# Nanobody edits against a Cloacimonadota acylphosphatase

The target is acylphosphatase from a Cloacimonadota bacterium: MAVWELTVTGRVQGVGFRWFVKRLALGMEVTGWVRNMPDSSVLVLAQAQEDVLNVFVSLMRLGNSRASVAKIDISPLDDSKDYYDFEIRK

The starting nanobody, numbered sequentially like the target, is: QVQLVESGGGLVQAGGSLRLSCAASGSISNAKVSGWYRQAPGKQRELVAAIVPLGITGYADSVKGRFTLSRDNAKNTVYLQMNSLKPEDTAVYYCNVYLSEQYWGQGTQVTVSS

Modelled complex:
């Protein structure tokens, strides 16, 4: 199990991107959360097996039909907490 | 353990079409991910197309509109229809299925001549 902090930049707010990320996470059994950031980026905390996280990032980069993902920065974190659901945070 | 066998690769002229098939030895209906990656010489392996549960299908920008991913759960088979092929699509194409763990095929060569 790994925990990654993902910073997503591009046209990713106000286009349904957080709901897309939640749907993707539920389908792939990724846990954690997603939120909009004041600088117009989206922050995702994702917990799963590392190879699942690699696919999750790849599919997030493709985005939904309305979003345009420019970059995803990956910051691996210490795996000290377990997440059991995937939620949208404000 | 699930085995994946790709078929349908080959040599084709630019503008042509190929249909890749990936037959699984067991059920893939509960897969977290089903899809295709490719690796060109000297490049990193890249995601081409994937389908996940809840009706989500994704395509790399370089293939969007030209490639179509589908899955036939009754036949335990994943398909990649590749149209309007370009020399840049030349690569080894790998089937990928994630169930409880990740499974890969051995790969099938696709070569697109100009």
């Amino acid at each position: 199990m790994a925990v990654w902090e993902l910073t997503v930049t591009g046209r990713v707010q106000g286009v349904g991107f957080r709901w897309f990320v939640k749907r993707l996470a539920l389908g792939m059994e990724v846990t954690g959360w997603v939120r909009n950031m004041p600088d117009s980026s989206v922050l995702v905390l994702a917990q799963a097996q590392e190879d699942v996280l690699n696919v999750f990032v790849s599919l997030m980069r493709l985005g939904n039909s309305r979003a345009s993902v420019a970059k995803i920065d990956i910051s691996p974190l210490d795996d000290s907490k377990d997440y059991y659901d995937f939620e949208i945070r404000k | 353990q699930v085995q994946l066998v790709e078929s349908g690769g080959g040599l084709v002229q630019a503008g042509g079409s190929l249909r890749l098939s990936c037959a699984a030895s067991g059920s893939i209906s509960n897969a977290k991910v089903s899809g295709w990656y490719r690796q060109a010489p000297g490049k990193q392996r890249e995601l081409v197309a994937a389908i996940v549960p809840l009706g989500i299908t994704g395509y790399a920008d370089s293939v969007k509109g030209r490639f179509t991913l589908s899955r036939d759960n009754a036949k335990n088979t994943v398909y990649l229809q590749m149209n309007s092929l370009k020399p840049e699509d030349t690569a080894v194409y790998y089937c990928n299925v994630y169930l409880s763990e990740q499974y890969w095929g051995q790969g099938t060569q696709v070569t697109v001549s100009s």

All structures here are computer models, and all binding effects are predicted from them rather than measured.

## Round 1: Gly58 to Val and Ser100 to Asn

How do these edits, in the binder's CDR2 and CDR3 loops, compare with the start?

The pair ranks better and gives the new working design. Gly58 only grazes the target's Leu59 and Leu62, whereas valine rests against its Phe20 and Leu62. Neither residue at binder position 100 makes a lasting contact. Added hydrophobic packing at 58 is the likelier explanation, though the edits are not tested separately.

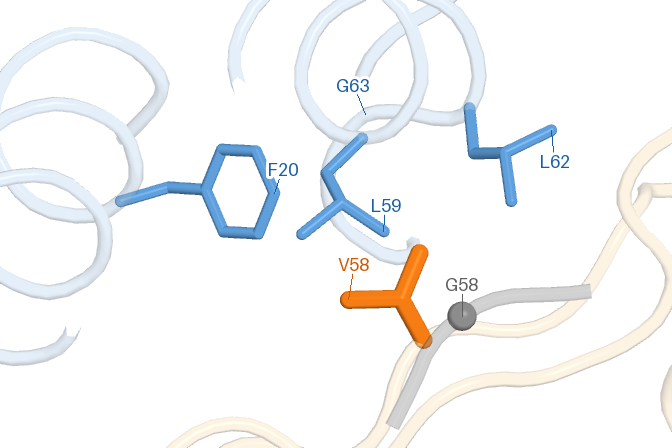
Gly58 to Val near target Phe20, Leu59 and Leu62, with the old side chain gray, the new one orange and target residues blue. The close-ups each come from a single predicted structure, whose polar contacts are dashed; a bond that most other predictions lack is treated as absent in the text.

## Round 2: Lys32 to Pro and Val52 to Gln

What happens when CDR1 takes a proline and CDR2 a glutamine?

The design ranks far worse, and both edits are dropped. The binder's Lys32 forms a salt bridge with target Glu29, and its Val52 lies against target Leu24, Gly27 and Met28. The variant cannot be placed reliably, so its contacts are unknown. Losing the charge, constraining the backbone or crowding a nonpolar patch could each contribute.

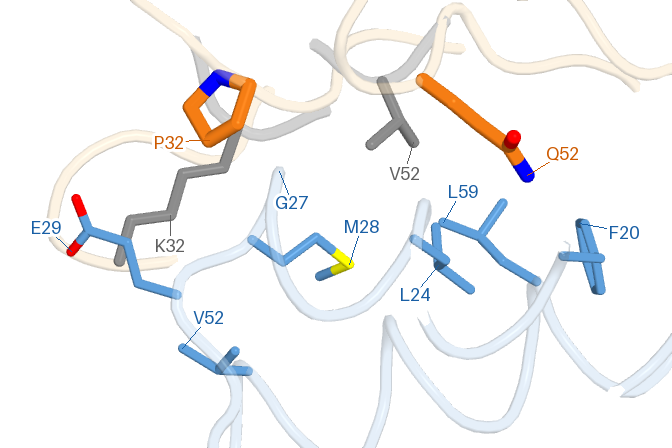
Lys32 to Pro and Val52 to Gln near target Leu24, Gly27, Met28 and Glu29.

## Round 3: Gln102 to Ser

Does a shorter polar side chain in CDR3 matter?

The ranking holds about level, so Gln102 stays. Glutamine only brushes target Val55, and serine only brushes target Asp51. The binder's Tyr98 gains a hydrogen bond to Asp51 while its Val52 loses touch with target Gly27, with no evident net effect.

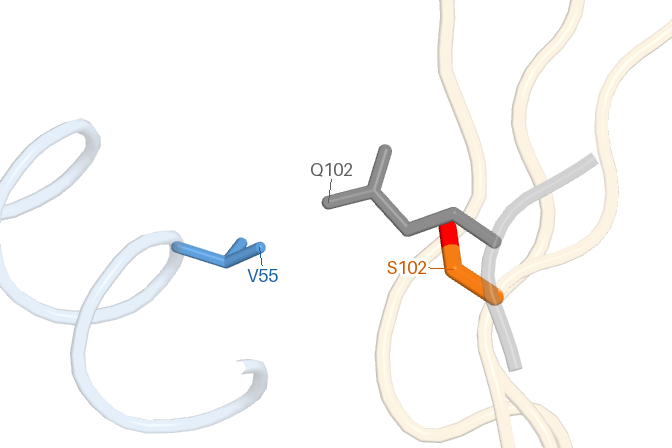
Gln102 to Ser near target Val55.

## Round 4: Val52 to Thr

What does swapping a methyl group for a hydroxyl do in CDR2?

The modelled interaction gets stronger, and Thr52 joins the working design. Valine sits against target Leu24, Gly27 and Met28, while threonine only skims Leu24, Met28 and Leu59. Meanwhile, the binder's Lys32 gains contact with target Met28 and Val52, and its Val33 with target Leu59. The benefit may therefore come indirectly, from CDR1 settling closer.

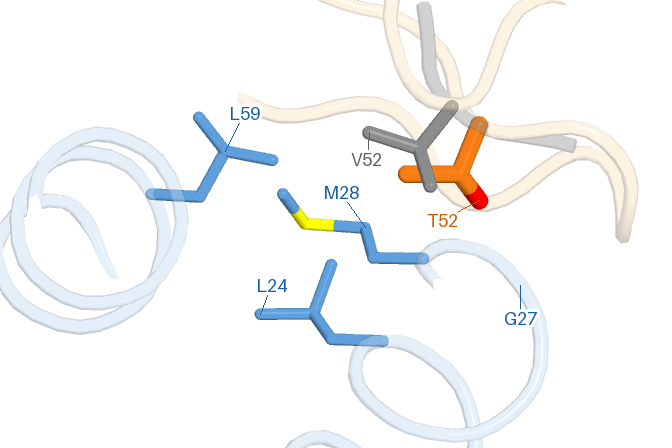
Val52 to Thr near target Leu24, Gly27, Met28 and Leu59.

## Round 5: Ile56 to Leu

Does the branching of this CDR2 side chain make a difference?

Predicted binding is essentially unchanged, and Ile56 remains. Both isomers lie against Phe20, Arg23 and Leu24 on a target helix, which appears to accept either shape at this size.

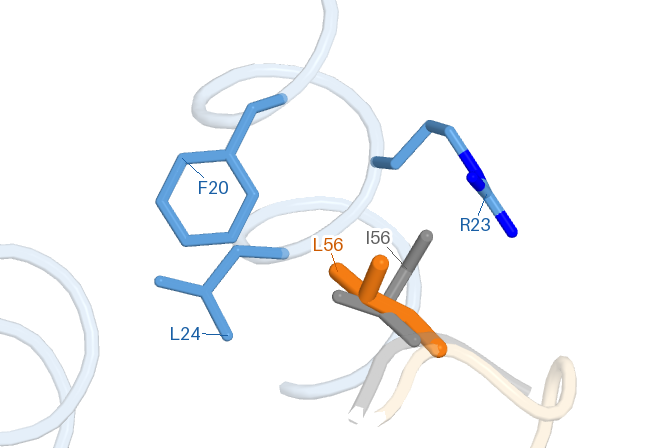
Ile56 to Leu near target Phe20, Arg23 and Leu24.

## Round 6: Tyr98 to Leu

How does an aliphatic residue fare in place of this CDR3 aromatic?

The variant is a better predicted binder and becomes the working design. Tyrosine touches target Asp51 and Val52 and hydrogen-bonds to Asp51. Leucine gives up that bond but keeps both contacts and adds target Val55. The binder's Gln102 also moves against Asp51 and Val55, its backbone bonding to Asp51. Leucine probably suits the two valines while leaving room for the loop to approach.

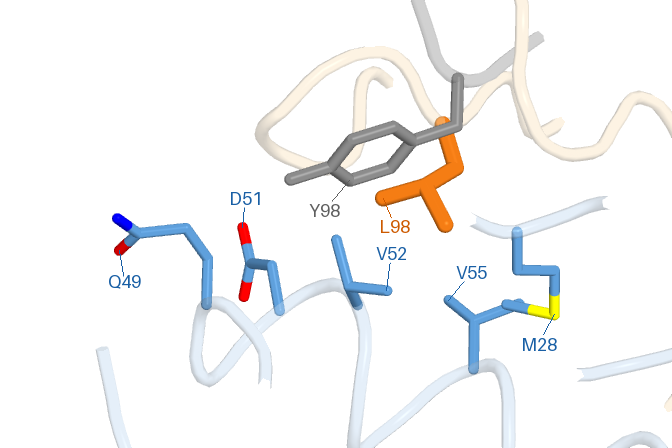
Tyr98 to Leu near target Asp51, Val52 and Val55.

## Round 7: Ile56 to Leu and Gln102 to Ser

What do these edits do together, now that Leu98 is present?

The design ranks about the same, and neither edit is kept. Leu56 preserves the contacts with target Phe20, Arg23 and Leu24. Ser102 loses the backbone bond to target Asp51 and only grazes Asp51 and Val55, suggesting that Gln102's new contacts are dispensable.

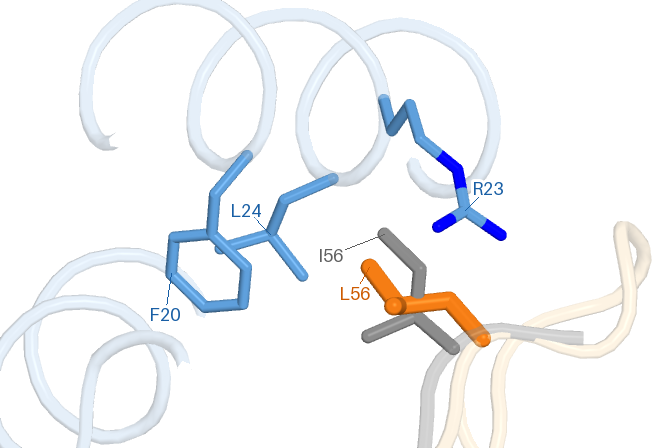
Ile56 to Leu near target Phe20, Arg23 and Leu24.

## Round 8: Pro53 to Tyr and Gln102 to Lys

What follows from a tyrosine in CDR2 and a positive charge in CDR3?

Together they are predicted to impair binding and are discarded. Pro53 rests on target Gly27, whereas Tyr53 makes a hydrogen bond with it, backbone to backbone. Lys102 forms no salt bridge with target Asp51 and loses glutamine's close contacts there and at Val55. The binder's Ala50 also leaves target Leu59. Either edit could be responsible.

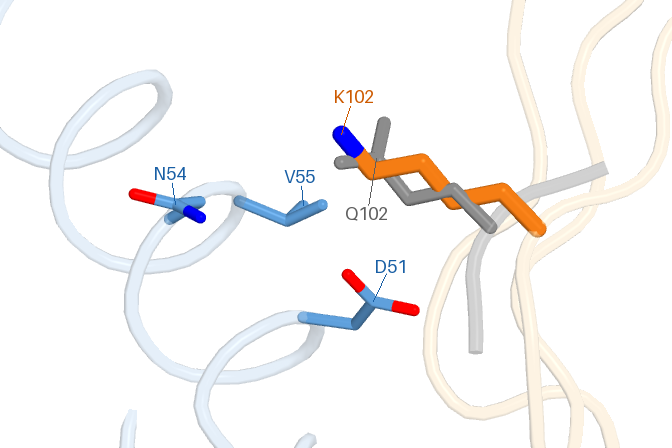
Gln102 to Lys near target Asp51, Asn54 and Val55.

## Round 9: Lys32 to Arg and Val33 to Tyr

How does CDR1 respond to two larger side chains?

The modelled interaction gets much weaker, so the working design stands. Arg32 retains the salt bridge to target Glu29, and Tyr33 keeps target Val55 and Leu59 but loses Met28. Farther off, the binder's Ala50 parts from Leu59 and its Gln102 from target Asp51. The added bulk may wedge the surfaces apart, though neither edit can be singled out.

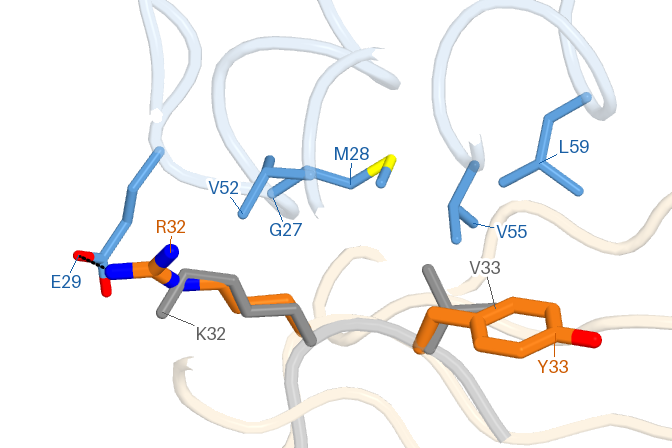
Lys32 to Arg and Val33 to Tyr near target Met28, Glu29, Val55 and Leu59.

## Round 10: Leu54 to Ser

What if this CDR2 residue becomes small and polar?

The ranking hardly moves, and Leu54 stays. Leucine touches target Leu26 and Gly27, while serine has no lasting contact, and the binder's Pro53 slips off Gly27 too. This packing seems to contribute little.

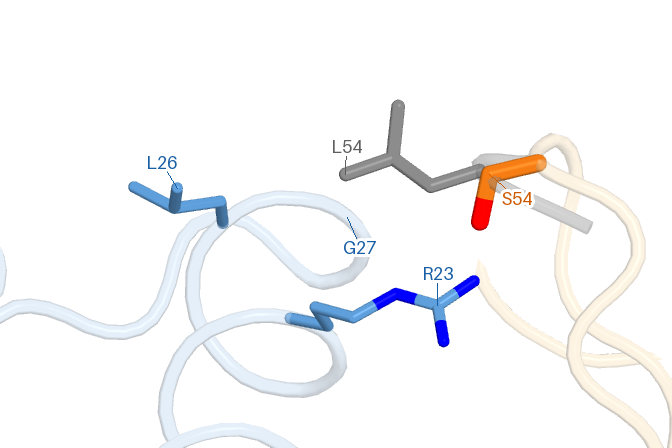
Leu54 to Ser near target Arg23, Leu26 and Gly27.

## Round 11: Leu54 to Asn and Glu101 to Ile

What comes of an amide in CDR2 and an isoleucine in CDR3?

The pair is predicted to improve binding, and both edits enter the working design. Asn54 trades leucine's packing for hydrogen bonds with target Arg23, using its own backbone and also reaching the arginine's backbone. Glu101 sits close to the similarly charged target Asp51, which neutral Ile101 merely brushes. New bonding and relief of repulsion are both plausible contributors.

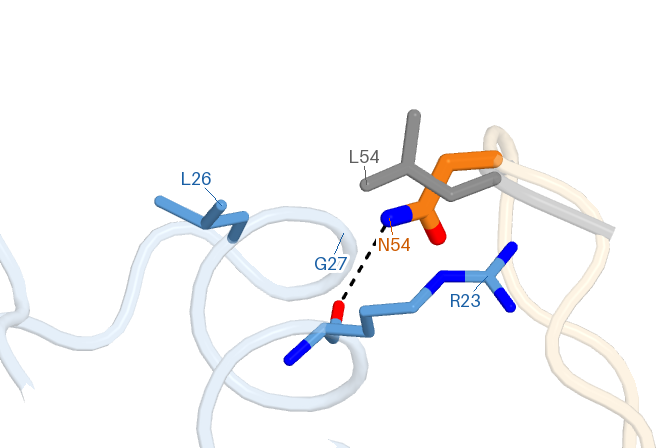
Leu54 to Asn near target Arg23, Leu26 and Gly27.

## Round 12: Tyr59 to Lys and Leu98 to Gly

How does the binder fare with lysine in CDR2 and glycine in CDR3?

It is a far poorer predicted binder, and both edits are rejected. Binder position 59 only skims target Leu62 either way. Gly98, however, gives up leucine's contacts with target Asp51, Val52 and Val55, and the backbone bond from the binder's Gln102 to Asp51 disappears. Emptying this hydrophobic site is the likelier cause.

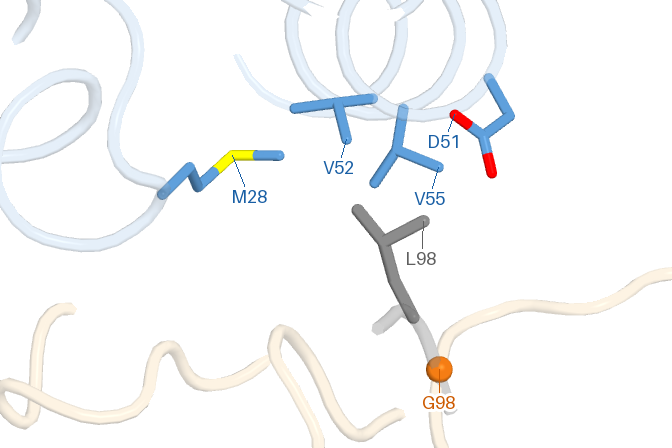
Leu98 to Gly near target Asp51, Val52 and Val55.

## Round 13: Val33 to Gln

What does a longer, polar side chain do at this CDR1 position?

The modelled interaction stays about as strong, and Val33 is retained. Glutamine loses target Met28 but still meets Val55 and Leu59, perhaps through its methylene groups. Tyr33 in round 9 also loses Met28, so that lost contact alone probably does not explain the earlier drop.

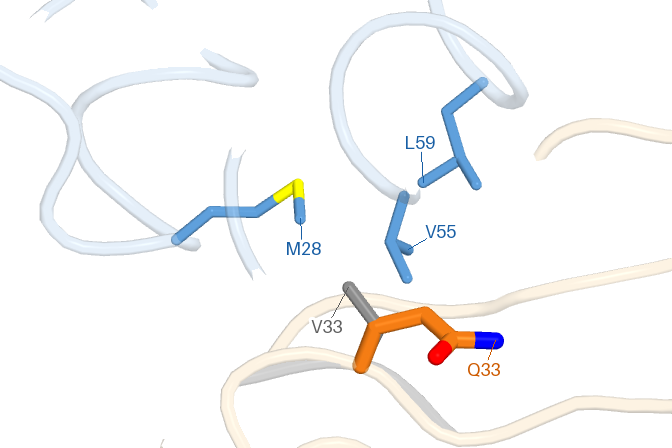
Val33 to Gln near target Met28, Val55 and Leu59.

## Round 14: Ile56 to Leu

How does this swap fare with Asn54 nearby?

It ranks level with the working design, which keeps Ile56. Leucine again covers target Phe20, Arg23 and Leu24. A new contact between the binder's Asn100 and target Gln49 brings no evident benefit.

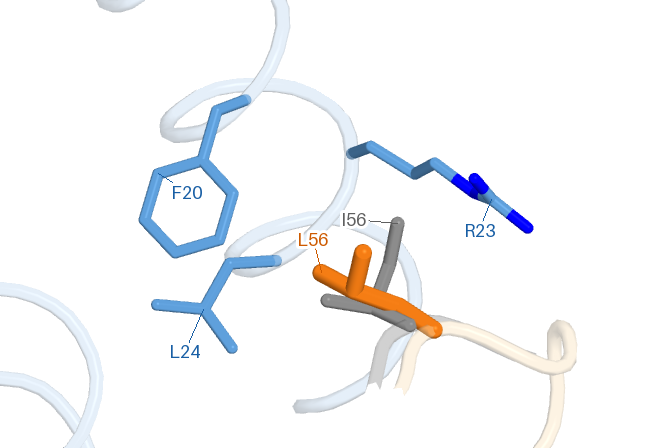
Ile56 to Leu near target Phe20, Arg23 and Leu24.

## Round 15: Pro53 to Gly

What happens when CDR2 exchanges rigidity for flexibility?

Predicted binding changes little, and Pro53 stays. Glycine has only a glancing contact with target Gly27, but the binder's Asn54 moves against that residue, possibly compensating. The proline ring appears to be optional.

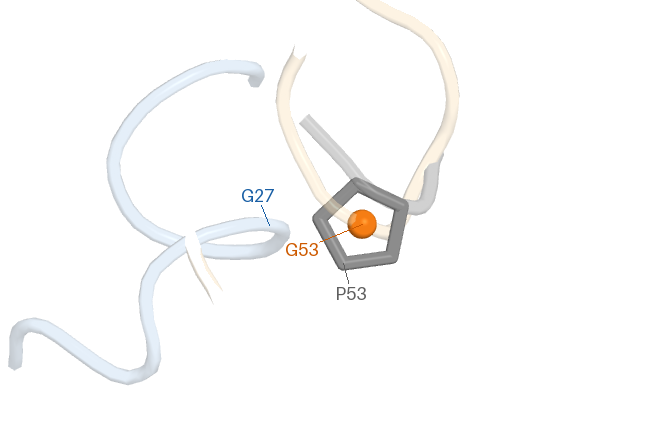
Pro53 to Gly near target Gly27.

## Round 16: Ile56 to Phe

What does an aromatic ring do at this CDR2 position?

The design ranks far worse, and the edit is dropped. Phenylalanine touches the same target residues as isoleucine: Phe20, Arg23 and Leu24. However, the binder's Asn54 loses its bond to the Arg23 backbone. Since leucine is tolerated, the ring's size or shape probably disturbs how the loop sits.

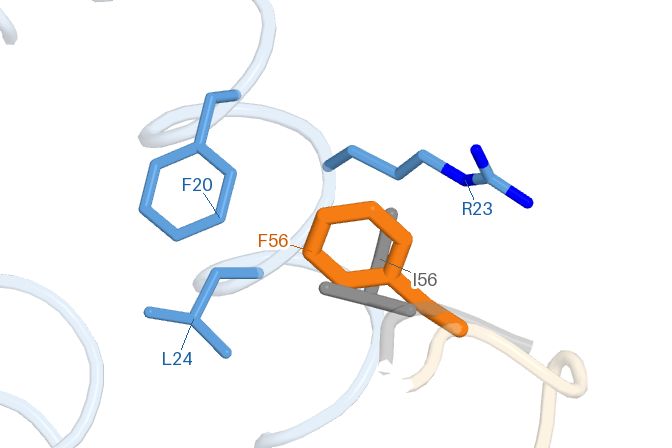
Ile56 to Phe near target Phe20, Arg23 and Leu24.

## Round 17: Asn54 to Gly

What is the effect of removing this CDR2 side chain?

The modelled interaction gets weaker, so Asn54 remains. Glycine loses the hydrogen bonding to target Arg23, and the binder's Pro53 leaves target Gly27. This single edit suggests that asparagine contributes in its own right, although glycine's flexibility may also carry a cost.

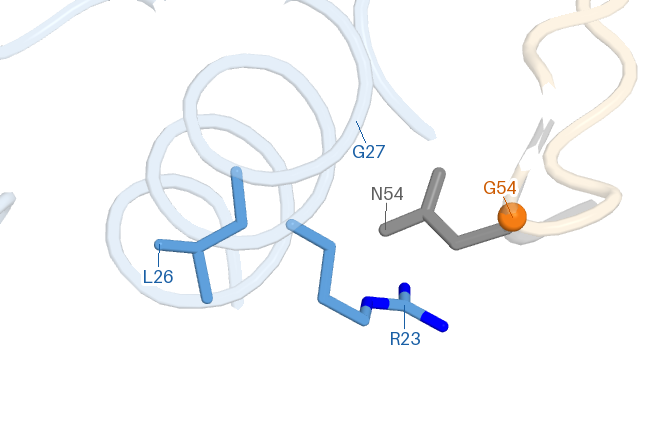
Asn54 to Gly near target Arg23, Leu26 and Gly27.

## Round 18: Asn54 to Glu and Gln102 to Ser

How do an acid in CDR2 and a serine in CDR3 combine?

They are predicted to impair binding severely, and neither is kept. Glu54 loses asparagine's hydrogen bonds and only grazes target Arg23, Leu24 and Gly27, forming no salt bridge. Ser102 keeps the backbone bond to target Asp51 but loses Val55. Because serine makes little difference in rounds 3 and 7, glutamate is the stronger suspect.

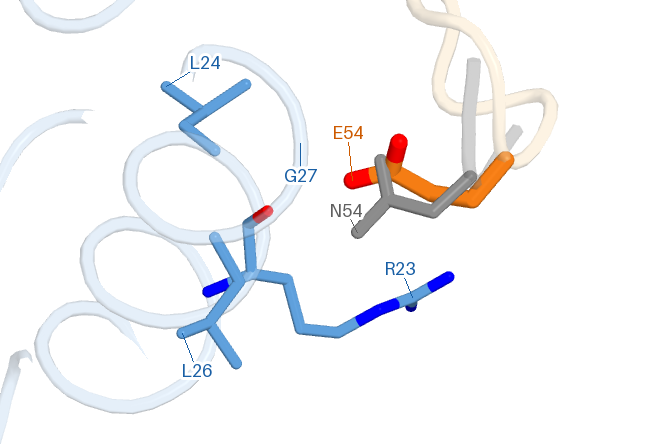
Asn54 to Glu near target Arg23, Leu24, Leu26 and Gly27.

## Round 19: Ile56 to Phe and Asn100 to Ser

What results when Phe56 is paired with the original serine in CDR3?

The variant is a much poorer predicted binder, leaving the working design unchanged. Phe56 meets target Phe20, Arg23 and Leu24 as isoleucine does, and binder position 100 stays marginal near target Asp51. These contacts do not explain the drop, but Phe56 alone causes a similarly large one in round 16.

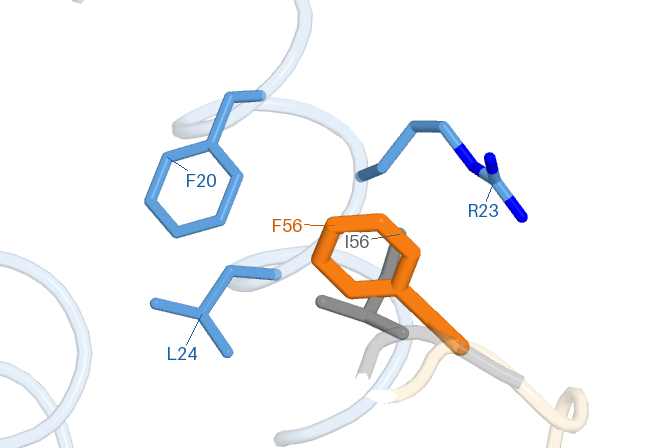
Ile56 to Phe near target Phe20, Arg23 and Leu24.

## The resulting design

The best design overall comes from round 11 and carries Thr52, Asn54, Val58, Leu98, Asn100 and Ile101. It ranks far better than the start, and its interface is modelled with confidence.

Its sequence is: QVQLVESGGGLVQAGGSLRLSCAASGSISNAKVSGWYRQAPGKQRELVAAITPNGITVYADSVKGRFTLSRDNAKNTVYLQMNSLKPEDTAVYYCNVLLNIQYWGQGTQVTVSS

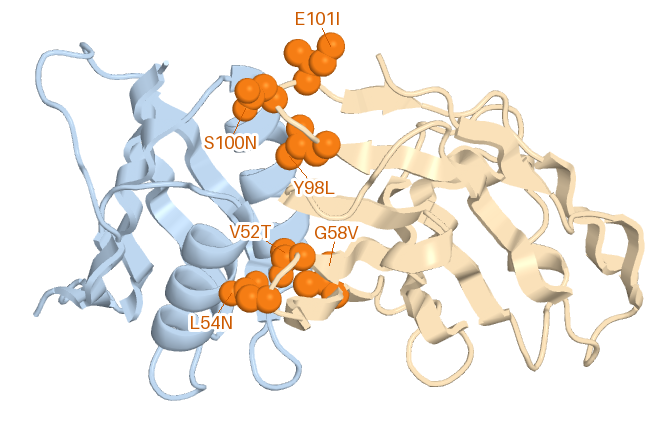
The whole final complex, with the target pale blue, the binder pale orange and side chains that differ from the start as orange spheres.

## What this target wants from a binder

The predictions favor compact aliphatic side chains along the target's helices. Binder position 56 takes isoleucine or leucine against target Phe20, Arg23 and Leu24, and position 98 takes leucine against target Val52 and Val55. The binder's Val58, Leu47, Ala50 and Val33 gather around target Leu59, with Val58 also reaching Phe20 and Leu62. Threonine is preferred to valine at binder position 52.

Around this core, the models favor Asn54 for hydrogen bonding to target Arg23. They also retain Lys32 opposite target Glu29 and a neutral residue at 101 near target Asp51, though neither is tested alone. The binder tolerates Gln33, Gly53 and Ser102 individually.

The clearest things to avoid are phenylalanine at 56 and glycine at 54. Paired edits also argue against glutamate at 54, glycine at 98, enlarging 32 and 33 together, and combining Pro32 with Gln52 or Tyr53 with Lys102.